An arginine stands out from a helix of the target, a Fis family transcriptional regulator from Burkholderiaceae, with glutamates and a hydrophobic patch nearby. The binder is a nanobody. Every structure here is computed, as is every verdict on whether a change helps, harms or preserves binding; nothing is measured.

Target sequence: MSQSAHSRKRRSPRYSRELLLPLPLAATRARSLKFHACLTTVRKGFGSTEHLVELASVMYVSWFLQRAGYGDLPLDEFHAAEQYMEIANRRGALENLWCLDEDGYPFFEHILRLHDRQLDTAPAYAIVQAEGDLRDFINGTAPSPLPPLTSAQAGGATRTP

Starting nanobody: QVQLVESGGGLVQVGGSLRLSCVVSGSTRNTRYMGWYRQAPGKRREMVADISYDGDALYAGSVKGRFTISRDNAKKTSYLQMNNVKPEDTGVYYCRLGSIFPYWGQGTQVTVSS

This is the structural model for those sequences.
């Protein structure tokens, strides 16, 4: 008796014409609302581990999309967001208080605005690829998908232990 | 490839001491935080301690004053010194590298017996 397991290919190496267009408007609005509501929930004191993972996920997807040519947020802003998220996760793990330090929220606001522009303009294949890149990072061995800062790049971001 | 190997677990008497070690091998450009978590049967994994690259340590309240985390950055190793252990310290202890999307070791069993 044959197995009837459903499997889905990640994506084809060739893109259909529909994948050359941005996602449908309803899909982009739903994603944008989800991420902005997530940030608001965290800022209002109702965050959870899952909310922080979601914010970290969009931060890295936005980086992958920018690496693919969609957006121009400075690299040090991504590093600052990453650092604030790491600090927030430590606090959450110890105190069950899942929030960013106040100075961290503007970096995520910038990333979410960048991501809204990416959702509006990037072709669907680029978004699918960036989500796949996140999955590869999570399942892989690299400690961060961000390239290291040079000495010149390090001057613009807040650094806390 | 990053690999985390814990050692030093085992059986320890109440009030006794045990030292856990975690060695990180492979390419590790982002080592800002190393930590230890534990999981008792039927409970979720909980943080025990972590330590930043610069040595800033944080501890769960249940272990403050009894456990000490340290790290040797040259050896890419973290240590958890467990003193005055209690029965509630029993569980599997996991080394953690990173924070948001962490890498975990396979765990080492610590059993506190009276």
């Amino acid at each position: 008796m044959s197995q009837s397991a459903h499997s889905r290919k990640r994506r084809s190496p060739r893109y259909s014409r529909e994948l050359l267009l941005p996602l449908p408007l309803a899909a982009t609005r739903a994603r944008s609302l989800k991420f902005h509501a997530c940030l608001t929930t965290v800022r209002k004191g109702f965050g959870s581990t899952e909310h922080l993972v979601e914010l970290a996920s969009v931060m890295y997807v936005s980086w992958f999309l920018q690496r693919a040519g969609y957006g121009d947020l400075p690299l040090d802003e991504f590093h600052a967001a990453e650092q604030y998220m790491e600090i927030a996760n430590r606090r959450g793990a110890l105190e069950n208080l899942w929030c960013l330090d106040e100075d961290g929220y503007p970096f995520f606001e910038h990333i979410l605005r960048l991501h809204d522009r990416q959702l509006d303009t990037a072709p669907a294949y680029a978004i699918v690829q960036a989500e796949g890149d996140l999955r590869d990072f999570i399942n892989g061995t690299a400690p961060s998908p961000l390239p290291p800062l040079t000495s010149a790049q390090a001057g613009g971001a807040t650094r806390t232990p | 490839q990053v690999q985390l190997v814990e050692s030093g677990g085992g059986l320890v008497q109440v009030g006794g001491s045990l030292r856990l070690s975690c060695v990180v091998s492979g390419s590790t450009r982002n080592t800002r935080y190393m930590g230890w978590y534990r999981q008792a049967p039927g409970k979720r994994r909980e943080m025990v301690a972590d330590i930043s690259y610069d040595g800033d340590a944080l501890y769960a309240g249940s272990v403050k004053g009894r456990f000490t985390i340290s790290r040797d950055n040259a050896k890419k190793t973290s240590y958890l010194q467990m003193n005055n252990v209690k029965p509630e310290d029993t569980g599997v202890y996991y080394c953690r590298l990173g924070s948001i999307f962490p890498y975990w070791g396979q765990g080492t069993q610590v059993t506190v017996s009276s």

Numbering runs sequentially along each chain, without an antibody scheme. Each candidate makes substitutions in the baseline, the best nanobody so far, and is compared with it.

## Candidate 1

Problem: What does Arg29Gly/Tyr33Glu, in the CDR1 loop, do to the starting design?

Solution: It is predicted to destabilize the complex greatly, and no reliable pose emerges. Arg29 only grazed the target, but Tyr33 lay against target Glu86 and Arg90. A glutamate there gives up the ring and may repel Glu86.

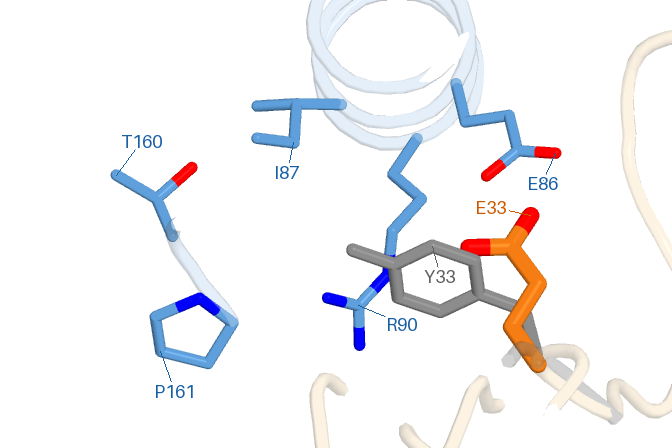
Tyr33Glu overlaid on the earlier pose near Glu86 and Arg90, with the old side chain gray, the new one orange and target residues blue. Only one of the repeated predictions is pictured each time, with dashes for its possible hydrogen bonds; the text follows the consensus of the predictions, so the two can differ.

## Candidate 2

Problem: How does Leu58Gly/Ile100Val, spanning CDR2 and CDR3, fare?

Solution: It ranks far lower, with its placement uncertain. Leu58 covered target Arg90 and Leu94, while Ile100 touched target Ala56, Met85 and Glu86. Shrinking both probably costs hydrophobic packing in two places.

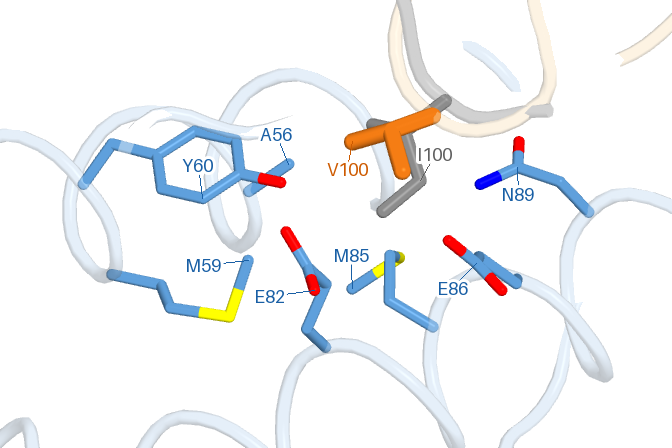
Ile100Val near target Ala56, Met85 and Glu86.

## Candidate 3

Problem: What follows from Arg32Gly/Asp56Thr/Leu58Gly, across CDR1 and CDR2?

Solution: By the model, binding is much less likely, and the pose is unresolved. Arg32 formed salt bridges with target Glu82 and Glu86, and Asp56 with target Arg90. Both charges go along with the Leu58 side chain, so no single loss can be blamed.

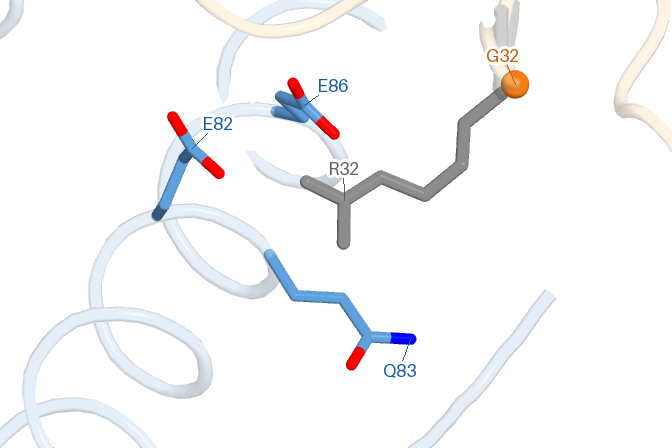
Arg32Gly overlaid on the earlier pose near target Glu82 and Glu86.

## Candidate 4

Problem: Where does Thr31Asn/Arg32Lys, in CDR1, rank?

Solution: It ranks higher and becomes the baseline. Lys32 keeps the salt bridge to target Glu86 and packs against it, but gives up Glu82. Neither Thr31 nor Asn31 holds a steady contact, and CDR3 loses some packing on target Val53 and Ala56. The contacts do not explain the gain.

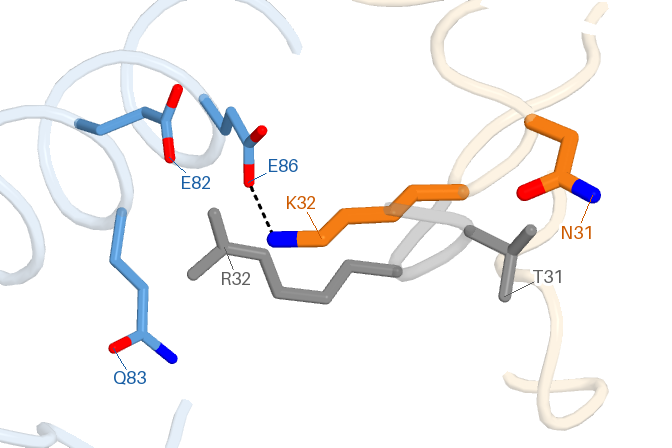
Thr31Asn/Arg32Lys near target Glu82, Gln83 and Glu86.

## Candidate 5

Problem: How does Arg29Ser/Leu58Gly, in CDR1 and CDR2, compare?

Solution: It comes out far behind in the prediction, without a dependable pose. In this baseline Arg29 rests on target Thr141 and Ala142, and Leu58 on target Arg90 and Leu94. Leu58Gly recurs in large losses, suggesting that the leucine matters, though it is never changed alone.

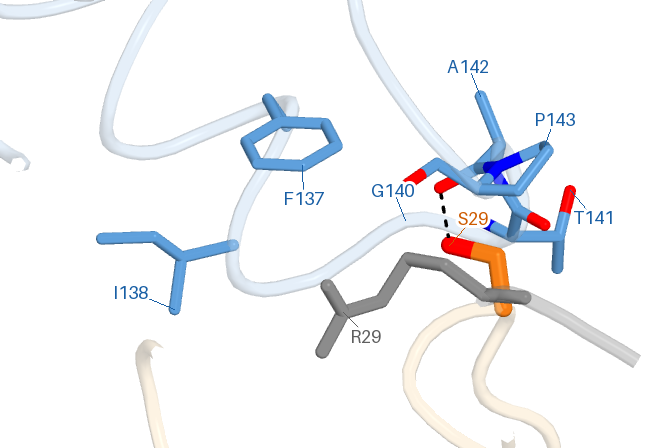
Arg29Ser near target Thr141, Ala142 and Pro143.

## Candidate 6

Problem: What is the effect of Lys32Phe/Ile100Val, in CDR1 and CDR3?

Solution: It is inferior by the score. Phe32 trades the salt bridge with target Glu86 for contact with target Pro143. Val100 keeps target Met85 and adds Val53, Ala56 and Asn89, but leaves Glu86, whose backbone also loses its hydrogen bond from binder Ser99. The looser hold on Glu86 may explain the drop.

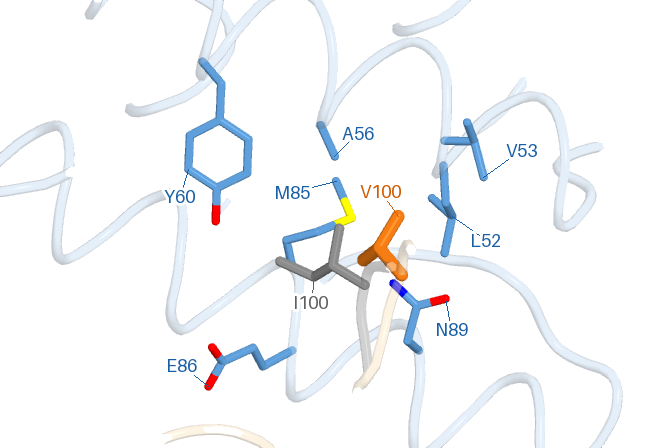
Ile100Val near target Val53, Ala56, Met85 and Asn89.

## Candidate 7

Problem: What happens with Arg96Val/Ile100Ser, both in CDR3?

Solution: Predicted stability falls sharply, and the model cannot place the nanobody with confidence. Arg96 merely brushed target Ala93, whereas Ile100 sat against target Met85 and Glu86. A small polar serine probably replaces that packing poorly.

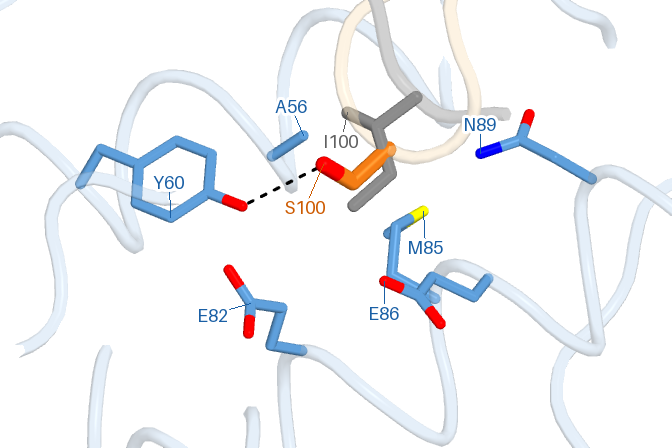
Ile100Ser near target Ala56, Met85 and Glu86.

## Candidate 8

Problem: How does the model judge Asn30Tyr/Phe101Met, in CDR1 and CDR3?

Solution: It finds binding far less likely and offers no trustworthy pose. Asn30 was marginal, but Phe101 nestled among target Ala56, Tyr60, Phe137 and Ile138. Flexible methionine may fill this aromatic pocket less well, or the bulky Tyr30 may interfere.

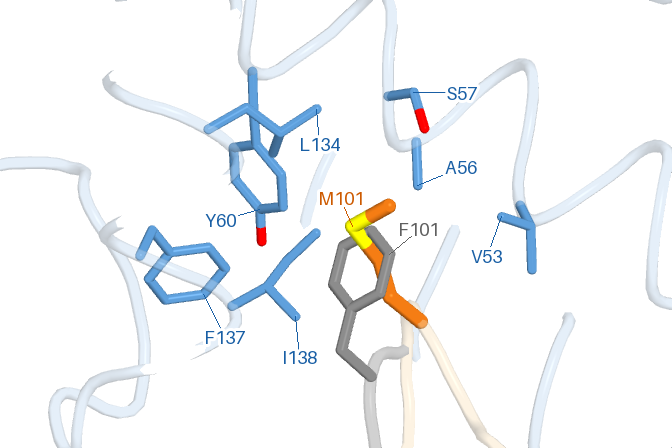
Phe101Met near target Tyr60, Phe137 and Ile138.

## Candidate 9

Problem: Where does Lys32Pro/Ile100Thr, in CDR1 and CDR3, stand?

Solution: It ranks far below the baseline. Pro32 makes no lasting contact where lysine paired with target Glu86. Thr100 hydrogen-bonds to target Asn89 instead of packing on Met85 and Glu86. The new bond seems poor compensation, and proline may also strain the loop.

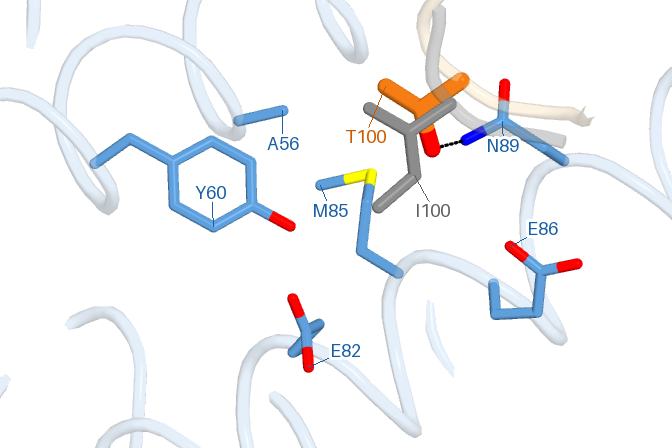
Ile100Thr near target Met85, Glu86 and Asn89.

## Candidate 10

Problem: What does Arg29Glu/Tyr33Phe do in CDR1?

Solution: It comes out behind in the prediction. Glu29 loses the arginine's contact with target Thr141 and Ala142. Phe33 still lies on target Glu86 and Arg90, so that packing appears to need only the ring. Binder Ile100 moves from target Glu86 toward Leu52 and Val53. The lost loop contact is one plausible cause.

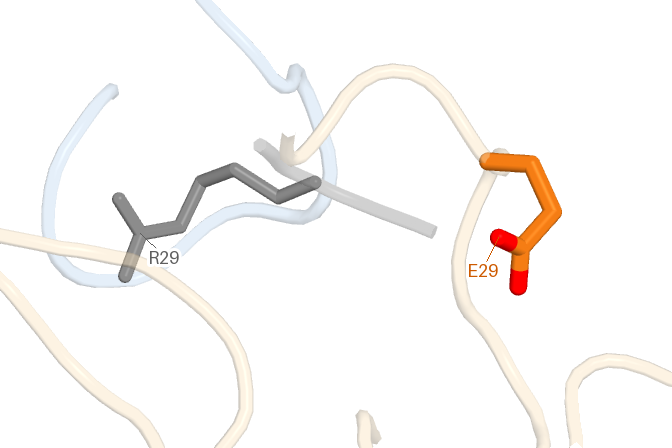
Arg29Glu, with the old binder overlaid on the new pose and no target residue near enough to draw.

## Candidate 11

Problem: How does Asn30His/Phe101Tyr, in CDR1 and CDR3, fare?

Solution: It ranks about level, so the baseline stays. Tyr101 keeps the ring against target Tyr60, Phe137 and Ile138 and adds hydrogen bonds to target Ser57. His30 rests on target Pro143, which asparagine only grazed. Binder Ser99 and Ile100 lose contacts with target Glu86, perhaps cancelling those gains.

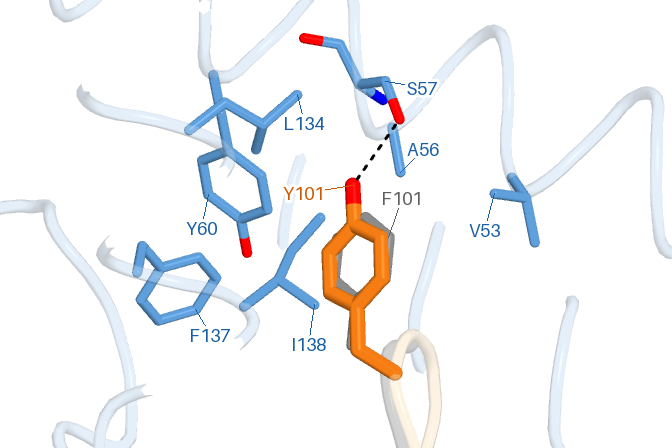
Phe101Tyr near target Ser57, Tyr60 and Phe137.

## Candidate 12

Problem: What follows from Ile51Trp/Tyr103Glu, in CDR2 and CDR3?

Solution: The pair is predicted to destabilize the complex severely. Glu103 loses the tyrosine's hydrogen bond to the backbone of target Gly140. Position 51, formerly peripheral, gains a backbone hydrogen bond with target Arg90, but binder Arg96 now sits near that like charge. Binder Lys32 also loses its salt bridge, and Tyr33 its packing, with target Glu86. Together these changes probably outweigh the new bond.

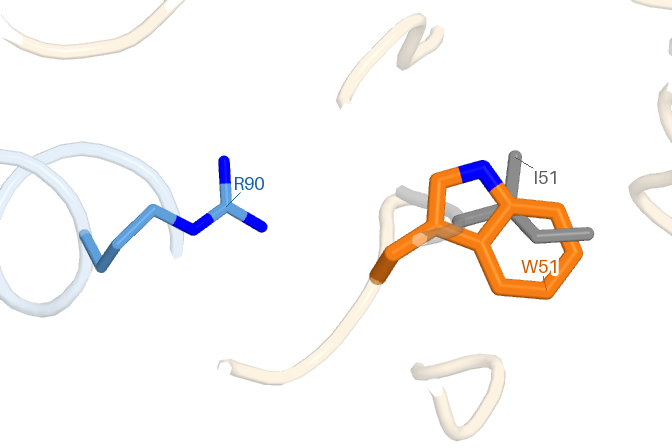
Ile51Trp near target Arg90, with the old binder overlaid on the new pose.

## Candidate 13

Problem: How does Ser52Asn/Leu58Phe/Phe101Leu, across CDR2 and CDR3, compare?

Solution: It ranks lower. Leu101 reaches the same pocket residues as phenylalanine, but Phe58 keeps only target Leu94, and Asn52 loses serine's faint contact with target Arg90. The nanobody shifts, gaining framework contacts with target Phe46, Gly47 and Trp98 while Lys32 and Tyr33 lose interactions with target Glu86. Weaker contact along that helix may be the cost.

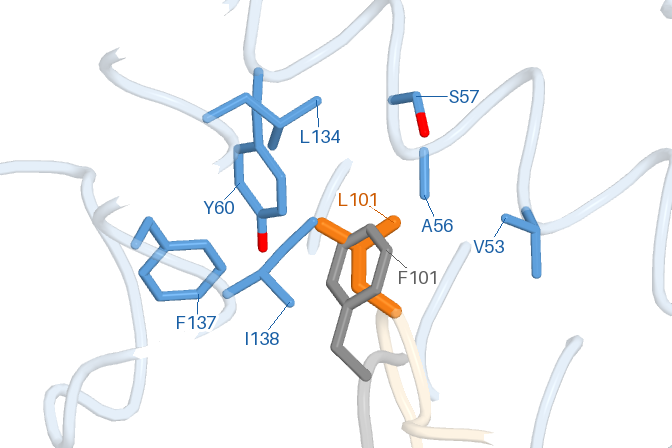
Phe101Leu near target Ala56, Tyr60, Phe137 and Ile138.

## Candidate 14

Problem: What is the effect of Arg29Asp/Leu58Phe/Ser99Phe, one in each CDR?

Solution: It is far inferior by the score, with no settled pose. Ser99 hydrogen-bonded to the backbone of target Glu86; phenylalanine lacks the hydroxyl and may crowd the helix. Replacing Arg29 and Leu58 also puts their packing at risk, so the cause stays open.

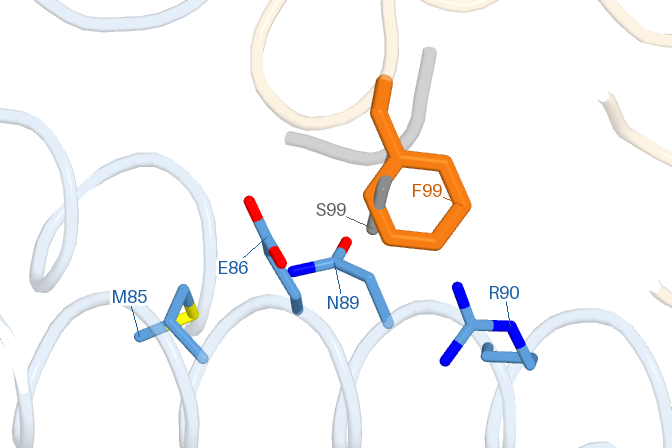
Ser99Phe near target Glu86, Asn89 and Arg90.

## Candidate 15

Problem: What happens with Asp50Gln/Ser99Asp/Phe101Leu, in CDR2 and CDR3?

Solution: Binding becomes much less likely, by the model, and no convincing pose appears. Neutral Gln50 cannot keep the salt bridge to target Arg90. Asp99 would bring negative charge near target Glu86, and Leu101 takes the ring out of the pocket. Any of these could contribute.

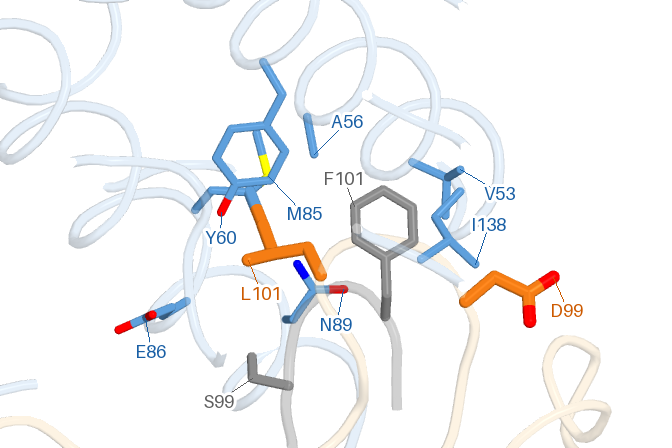
Ser99Asp/Phe101Leu near target Tyr60, Glu86 and Asn89.

## Candidate 16

Problem: Where does Lys32Gln/Tyr33His/Ser99Arg, in CDR1 and CDR3, rank?

Solution: It ranks far lower, its pose undetermined. All three original residues touched target Glu86, through a salt bridge, ring packing and a hydrogen bond respectively. Arg99 could in principle pair with that glutamate, but it may be too large here and could repel target Arg90.

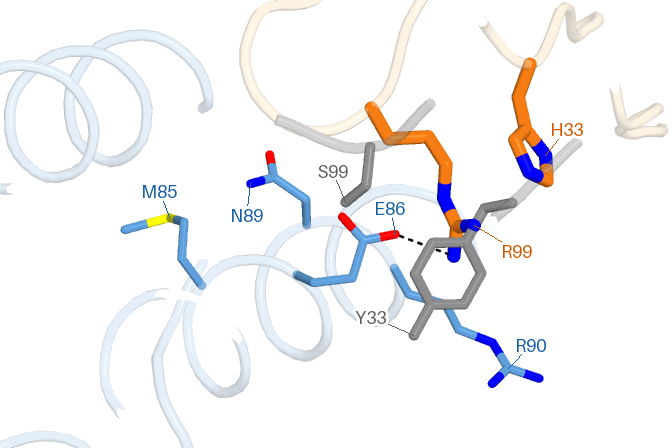
Tyr33His/Ser99Arg near target Glu86, Asn89 and Arg90.

## Candidate 17

Problem: What does Thr28Val/Arg29Ser/Lys32Phe do in CDR1?

Solution: It comes out far ahead in the prediction and becomes the baseline. The pose shifts. Position 29 leaves target Thr141 and Ala142, with serine now hydrogen-bonding to target Glu82 and, through backbone, Ser144. Phe32 exchanges the salt bridge for packing on target Glu82, Glu86 and Ser144. Position 28 remains marginal.

Binder Val2 and Ser27 gain backbone-to-backbone bonds with target Thr141 and Ser144 respectively, while binder Asp56 loses its backbone bond with target Arg90. Arg29Ser and Lys32Phe each appeared earlier in lower-ranked candidates, so the gain seems to depend on the combination and its closer fit to the target loop.

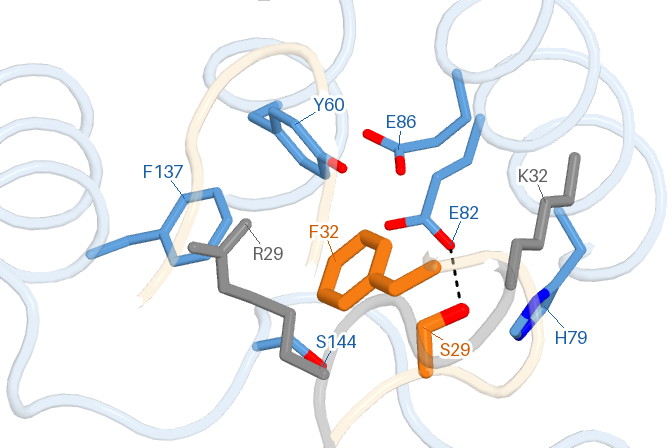
Arg29Ser/Lys32Phe near target Glu82, Glu86 and Ser144, with the old binder overlaid on the new pose.

## Candidate 18

Problem: How does Asn31Pro/Ser99Ile, in CDR1 and CDR3, fare?

Solution: It is predicted to destabilize the complex strongly. In the baseline's new pose, Asn31 hydrogen-bonds to target His79 and Glu82, and Ser99 to target Glu86, Asn89 and Arg90. Pro31 has no steady contact, and Ile99 only packs on Asn89 and Arg90. The nanobody shifts and loses its backbone pairing with target Thr141 and Ser144. Both polar networks probably helped hold it in place.

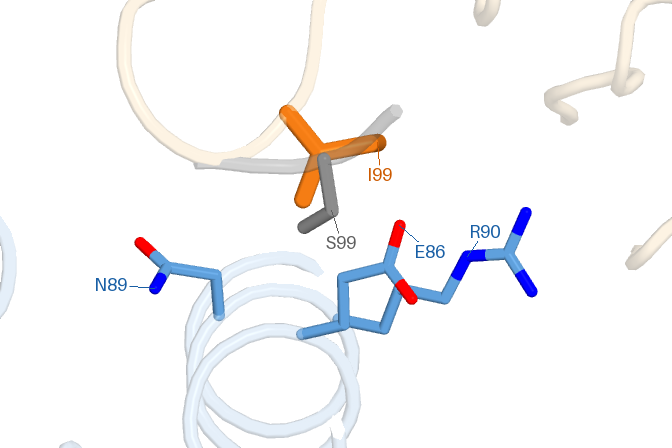
Ser99Ile near target Glu86, Asn89 and Arg90.

## What the target wants

The best design is candidate 17, carrying Thr28Val/Arg29Ser/Thr31Asn/Arg32Phe relative to the start. It ranks far higher than the start, with a confidently predicted interface.

Final nanobody: QVQLVESGGGLVQVGGSLRLSCVVSGSVSNNFYMGWYRQAPGKRREMVADISYDGDALYAGSVKGRFTISRDNAKKTSYLQMNNVKPEDTGVYYCRLGSIFPYWGQGTQVTVSS

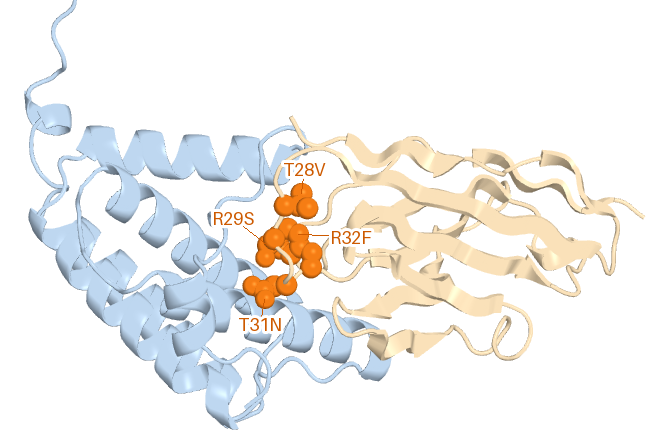
The whole final complex, with the target pale blue, the binder pale orange and the side chains that differ from the start as orange spheres.

Because substitutions came in groups, individual preferences are inferences. In CDR3, the predictions favor an aromatic residue at 101, phenylalanine or tyrosine, for the pocket of target Tyr60, Phe137 and Ile138. They favor hydrophobic Ile100 against target Ala56 and Met85, a small hydrogen-bonding Ser99 beside target Glu86 and Asn89, and Tyr103 reaching the target loop's backbone.

Around target Arg90, they favor an acid at binder position 50, a ring at 33 and leucine at 58. In CDR1, they favor small polar Ser29 and Asn31 facing target Glu82, together with Phe32, in a pose that pairs the nanobody's backbone with target Thr141 and Ser144. A positive charge at 32 is dispensable in that pose.

The predictions disfavor combinations that put glycine at 58, polar residues at 100, bulk or charge at 99, acids at 29, 33 or 103, or proline at 31 or 32.